# Exploring a minibinder for a CooT nickel-binding protein

The target, a CooT family nickel-binding protein from Thermoprotei: MFCKARIMCESNVYLIGVSGEELIAKEVAYMKPKQNGFIFVDIYGNKYEVEDIEIAYIDFLGHKVMLRKRG

The starting minibinder, 77 residues long: SPNEGVFFAPFQPQAYIEEVAKERGYEEVSEELLKKILKRANEKLRKEKITAESLFEKVMRIIEEAVEEVLEEEANS

Predicted structure:
């Protein structure tokens, strides 16, 4: 019953950098906060840890999460 | 609640959208309506500062607001 609609189940995660948007992780299934950032886990179980960041926006239609550095 | 803030699907708003719409008397949310709601939610999220601590609360509130706004606009058109 959960996630039966495939159009919104996974998202790609990007980071705003000096030369544009950098892809950090693909097909992220879930995330968890940590003391100074996030841990993203893709559908294969790979973990991607980011620090000193916040979420700039979420594009629900484009399956995209955009991150930026704090401060 | 548990001591872990695991978010399985902050990127799966459809079920919550349908739940909010049902509470307001709309038993079904068409794909067209869903896309309008998601577009509105995208716009509203850009105006927020979202941290790990505020993610869940802000996203859920914004989705609820987007549903209400779009449904009101559809009723008036």
């Amino acid at each position: 019953m959960f996630c039966k609609a495939r159009i919104m189940c996974e998202s790609n995660v990007y980071l705003i950098g000096v030369s544009g948007e950098e892809l950090i992780a693909k097909e992220v299934a879930y995330m968890k906060p940590k003391q100074n950032g996030f841990i993203f886990v893709d559908i294969y179980g790979n973990k991607y840890e980011v620090e000193d960041i916040e979420i700039a926006y979420i594009d629900f239609l484009g399956h995209k999460v955009m991150l930026r550095k704090r401060g | 609640s548990p001591n872990e803030g695991v978010f399985f699907a902050p990127f799966q708003p459809q079920a919550y959208i349908e739940e909010v719409a049902k509470e307001r008397g709309y038993e079904e949310v068409s794909e067209e309506l869903l896309k309008k709601i998601l577009k509105r939610a995208n716009e509203k999220l850009r105006k927020e500062k979202i941290t790990a601590e505020s993610l869940f609360e802000k996203v859920m509130r914004i989705i609820e607001e987007a549903v209400e706004e779009v449904l009101e606009e559809e009723a008036n058109s």

The site lies mostly on the target's strands, including Y30, M31, F38, I55 and I58, and on a target loop bearing F60 and L61. The binder meets it with two loops and three helices. All structures and binding outcomes here are predicted, not measured. Below, target residues are always marked as such, and all others are the binder's.

## 1. P10V/Q12I/R46Y

P10 grazes target M31 and F60, Q12 meets target C3 and C9, and R46 rests on target Y57. Does P10V/Q12I/R46Y weaken or strengthen the grip?

It greatly weakens the predicted grip. No reliable pose emerges. Losing proline may loosen the opening loop, but any of the changes could be responsible.

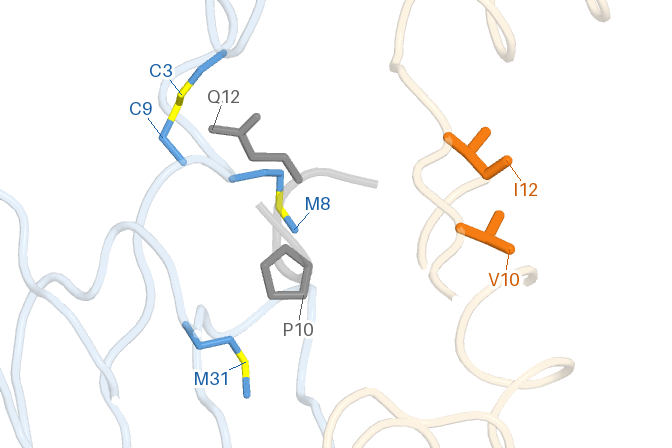
P10V/Q12I laid onto the earlier pose, with old side chains gray, new ones orange, and target C3, M8, C9 and M31 blue. Throughout, dashed lines are the polar contacts of just the one model drawn; the description keeps to bonds found in a majority of the models.

## 2. L45E/A52T

L45 in helix 2 lies against target I58 and F60, and A52 in helix 3 against target P33 and F38. Is L45E/A52T a gain, a loss or a wash?

A predicted loss. The binder's placement becomes uncertain, plausibly because a charged glutamate is costly to bury among nonpolar side chains.

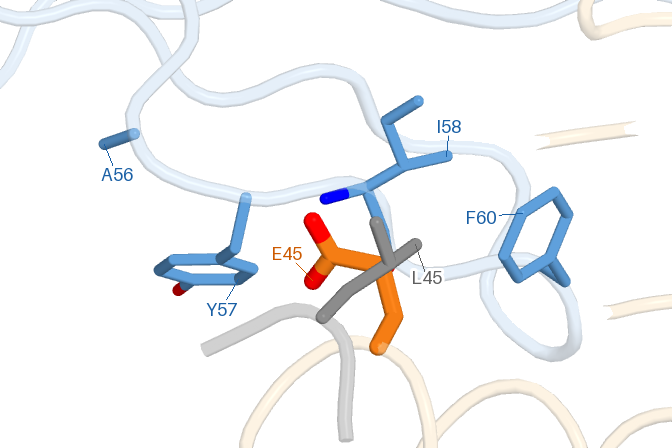
L45E beside target Y57, I58 and F60.

## 3. V6W/L38W

V6 in the opening loop touches target Y30 and K32, while L38 in helix 2 touches target F60 and L61. How does V6W/L38W rate for binding?

Harmful, according to the prediction. There is no trustworthy pose to inspect, though either tryptophan may be too bulky.

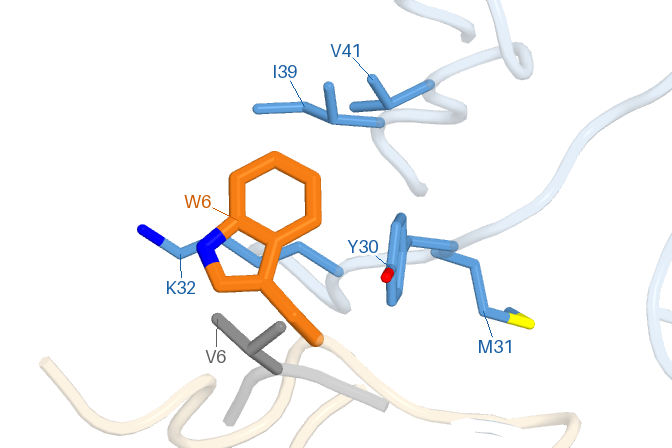
V6W near target Y30, M31 and K32.

## 4. L38F/L45R

Both leucines contact target F60 from helix 2. Should the L38F/L45R mutant bind worse than the working design, still the starting sequence?

Yes, it is predicted to bind far worse. No clear binding position remains. A charge again replaces nonpolar L45, although the ring at 38 may also interfere.

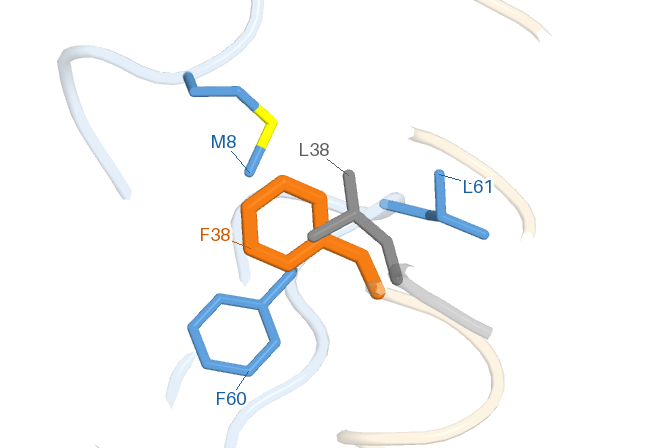
L38F laid onto the earlier pose, near target M8, F60 and L61.

## 5. L45M/L55E

L45 covers target I58 and F60, and L55 in helix 3 covers target M31 and I55. Say we make L45M/L55E: gain, loss or no real change?

A computed loss. The pose is unresolved. Methionine is a fairly conservative replacement, so suspicion falls more on placing glutamate against a hydrophobic patch.

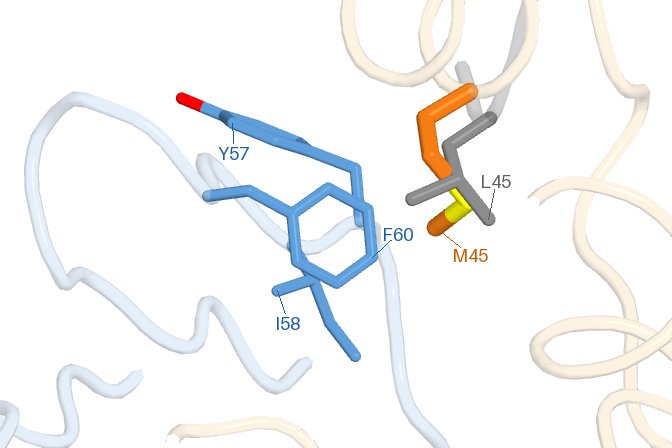
L45M with target Y57, I58 and F60.

## 6. F11V/Q12F

In the opening loop, F11 nestles among target S11, M31, I58 and V65, and Q12 meets target C3 and C9. Does F11V/Q12F tighten or loosen the hold?

It loosens the modelled hold. The mutant cannot be placed with confidence. Valine may underfill the space left by the ring, though Q12F could contribute.

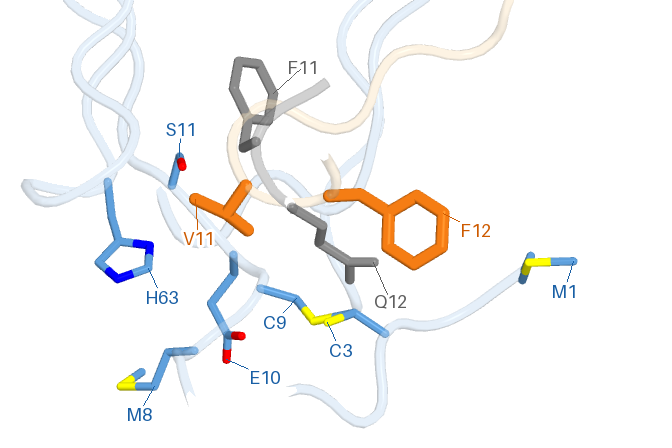
F11V/Q12F near target C3, C9, E10 and S11.

## 7. F8A/K35Y

Loop residue F8 leans on target Y30, and K35 in helix 2 on target L61. Gain, loss or wash for F8A/K35Y?

A predicted gain, and this becomes the working design. A8 only brushes target A29 and Y30, while Y35 keeps the contact with target L61. The pose shifts: F11 reaches target V13, K39 target L61, and N42 target F60, while I50 loses its backbone hydrogen bond to target I55. The smaller alanine may let the loop resettle, or tyrosine may suit the target's leucine better.

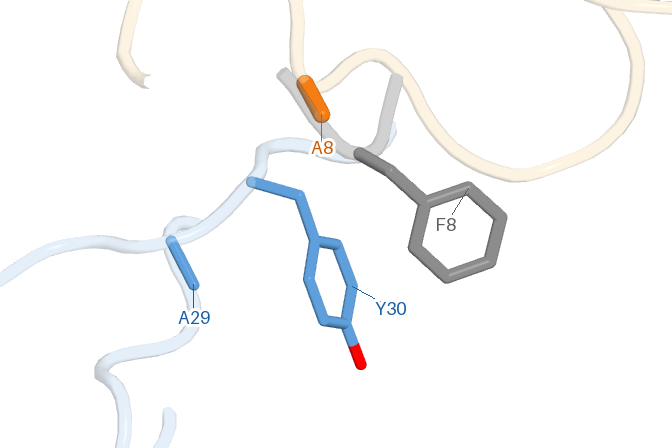
F8A beside target A29 and Y30.

## 8. L38F/A41R

L38 sits against target F60 and L61, and A41, a helical turn along, also meets target F60. What is the verdict on L38F/A41R?

Very harmful to predicted binding. No dependable pose is found. Both side chains grow, which suggests crowding around target F60.

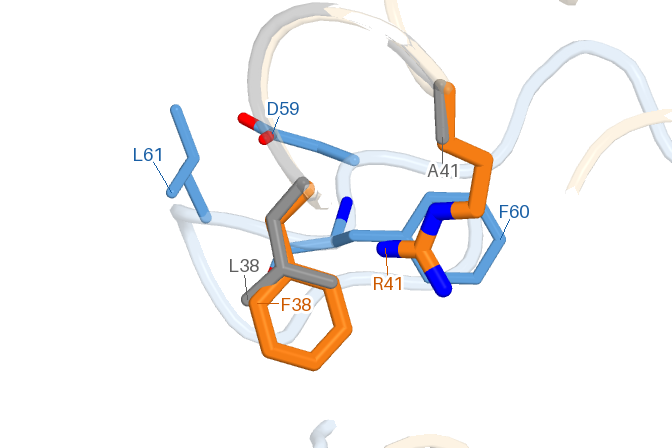
L38F/A41R laid onto the earlier pose, with target D59, F60 and L61.

## 9. F7N/I50K

F7 rests on target M31 and shares a backbone hydrogen bond with it. Loop residue I50 now just skims target I55. Should F7N/I50K bind worse than the working design?

Yes, far worse in the prediction. Its placement is uncertain. Polar replacements can still form backbone bonds, but may lack the packing that positions these loops.

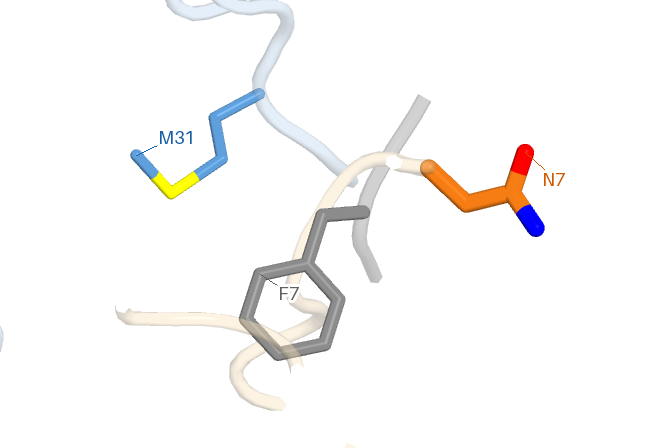
F7N laid onto the earlier pose, beside target M31.

## 10. F11R/Q12L

F11 now fills a pocket that includes target V13, V28, M31, F40 and V65, and Q12 hydrogen-bonds to the backbone of target A29. Suppose we introduce F11R/Q12L: what happens to binding?

It is expected to fall. R11 trades the pocket for a salt bridge with target E10, and L12 has no lasting contact. The shifted pose restores the backbone bond from I50 to target I55, but the new bonds apparently cannot replace a buried aromatic ring.

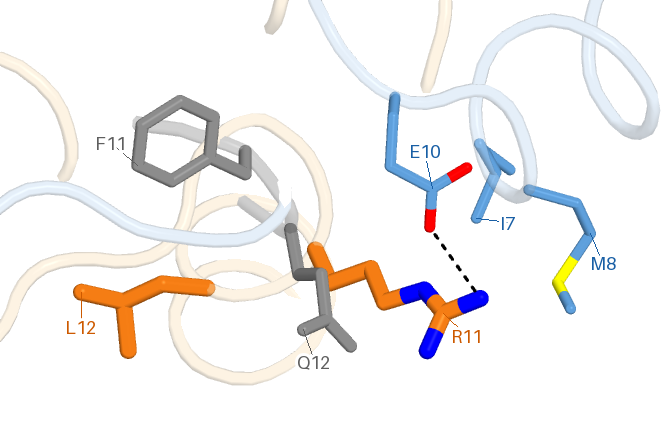
F11R/Q12L near target I7, M8 and E10, with the old binder laid onto the new pose.

## 11. V6N/Q14E

V6 touches target Y30 and K32, while Q14 in helix 1 hardly reaches target I7. Does V6N/Q14E weaken or strengthen the grip?

It strengthens the predicted grip, and both changes carry forward. N6 retains only target Y30, and E14 grazes target A5 and R6. Glutamate may be attracted to that arginine, but the contacts do not clearly explain the gain.

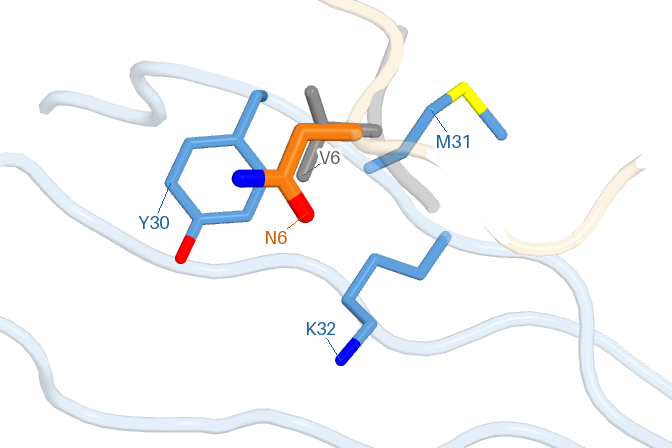
V6N with target Y30, M31 and K32.

## 12. K49R/A52S

Loop residue K49 has no consistent partner, and A52 rests on target F38. Is K49R/A52S a gain, a loss or a wash?

A computed gain, so the working design takes both. R49 forms a salt bridge with target E54. S52 stays on target F38 and adds a hydrogen bond to the backbone of target K34. Either polar link could help secure this edge of the site.

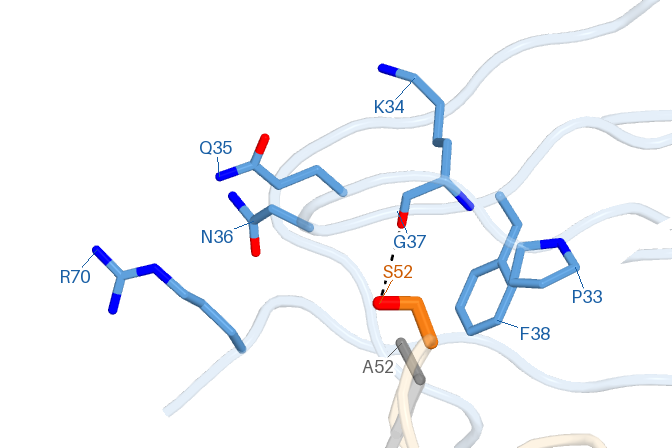
A52S among target P33, K34, G37 and F38.

## 13. F7I/Y35R/L38K

F7 lies on target M31, Y35 on target L61, and L38 on target F60 and L61. How should we rate F7I/Y35R/L38K?

Harmful, as modelled. I7 keeps the backbone bond but now leans on target P33 instead of target M31, and L55 loses target P33. R35 and K38 keep their predecessors' partners. Altered packing at 7 or added positive charge on helix 2 might be the cost.

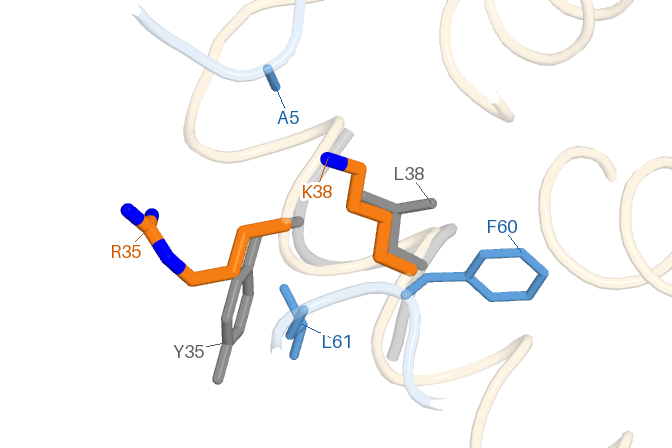
Y35R/L38K near target A5, F60 and L61.

## 14. A9N/P10Q

A9 lightly touches target F60, while P10 sits on target M31 and I58. Should A9N/P10Q bind worse than the working design?

Yes, much weaker binding is predicted. The pose moves, both new residues merely brush the area around target Y30, and F7 loses its packing and backbone bond with target M31. Proline's rigidity may have kept the loop aligned.

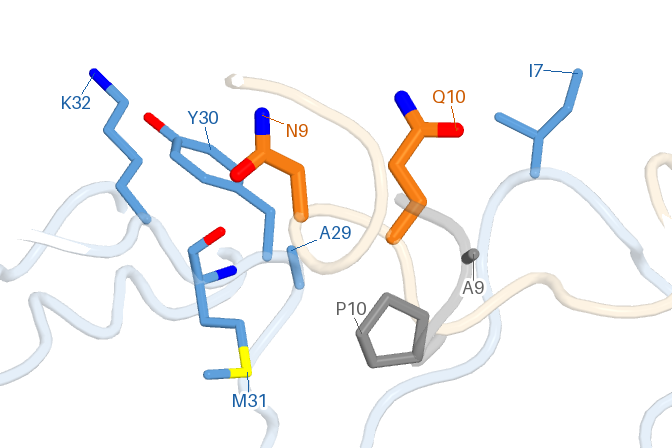
A9N/P10Q near target A29, Y30, M31 and K32, with the old binder laid onto the new pose.

## 15. E4I/F7W

In the opening loop, E4 contacts target P33 and F7 contacts target M31. Say we build E4I/F7W: gain, loss or no real change?

A large predicted loss. I4 finds no stable partner. W7 keeps the backbone bond but lies on target Y30 and K32, while N6 loses target Y30 and P10 loses target I58. The larger ring may displace its neighbors.

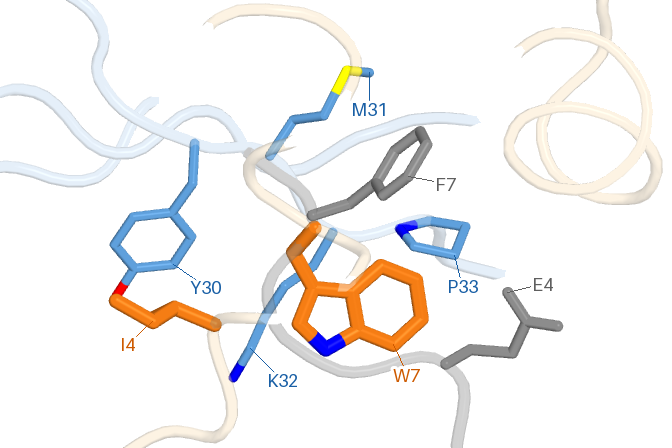
E4I/F7W with target Y30, M31, K32 and P33.

## 16. P10Q/F56Y

P10 meets target M31 and I58, whereas F56 in helix 3 makes no regular contact. Does P10Q/F56Y tighten or loosen the hold?

It sharply loosens the computed hold. Q10 disengages, Y56 meets target P33, and F11 loses target V28, A29 and Y30. Both P10Q mutants disturb nearby loop contacts, which implicates the missing proline without isolating it.

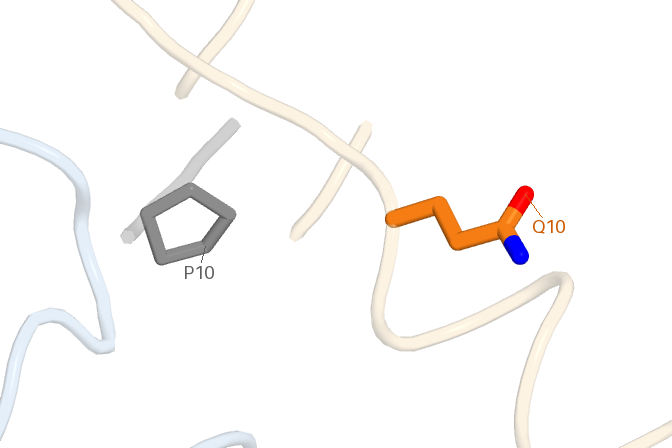
P10Q, with the old binder laid onto the new pose and no target residue near enough to draw.

## 17. L38K/A41S/F56Y

L38 touches target F60 and L61, A41 touches target F60, and F56 has no steady partner. Gain, loss or wash for L38K/A41S/F56Y?

A predicted gain, and all three changes stay. K38 and S41 keep the same partners and Y56 remains free, so the contacts offer no clear explanation. Lysine's flexible carbon chain may pack while its charge stays exposed, and serine is probably small enough to fit. L38K and F56Y each appeared in a poorer mutant, so the accompanying changes matter.

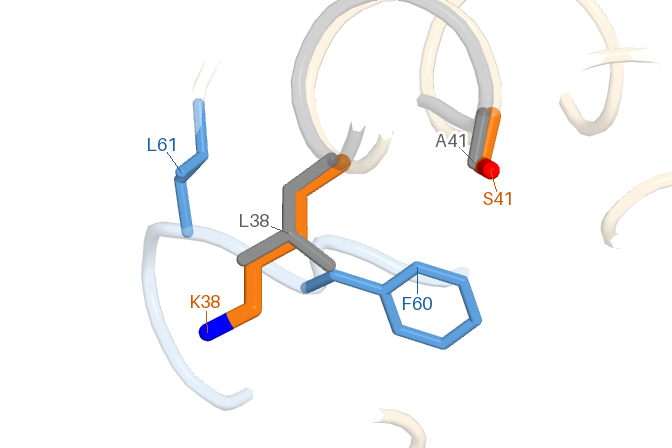
L38K/A41S beside target F60 and L61.

## What does this target want from a binder?

The best design is mutant 17, carrying V6N/F8A/Q14E/K35Y/L38K/A41S/K49R/A52S/F56Y. Its interface is confidently modelled, and it is predicted to bind far better than the start.

Its sequence: SPNEGNFAAPFQPEAYIEEVAKERGYEEVSEELLYKIKKRSNEKLRKERITSESLYEKVMRIIEEAVEEVLEEEANS

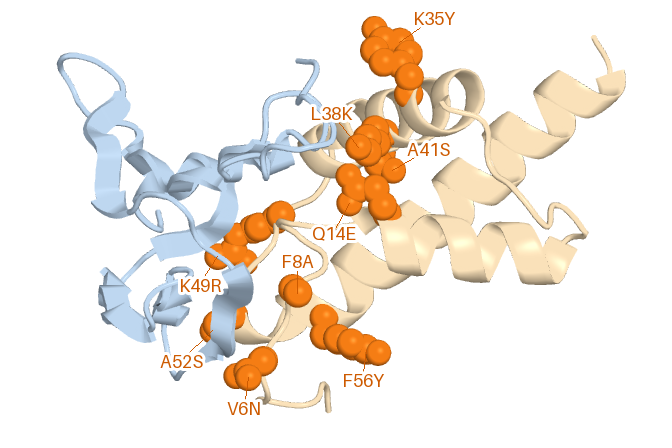
The final complex, with the target pale blue, the binder pale orange, and side chains that differ from the start as orange spheres.

Since every mutant combines changes, preferences at single positions are inferences. In the opening loop, the predictions favor F7 bonded to the backbone of target M31, a rigid P10, and an aromatic F11 in the hydrophobic pocket. Asparagine at 6 and alanine at 8 fit alongside them.

Around target I58, F60 and L61, they favor tyrosine at 35, a nonaromatic chain at 38, a small residue at 41 and leucine at 45, with N42 hydrogen-bonding to target D59. Farther along, they favor nonpolar I50 and L55, supported by arginine at 49 for target E54 and serine at 52 for the backbone of target K34.

The predictions argue against charges at 11, 45 or 55, bulky rings at 38, a large residue at 41, and replacing F7, P10 or F11.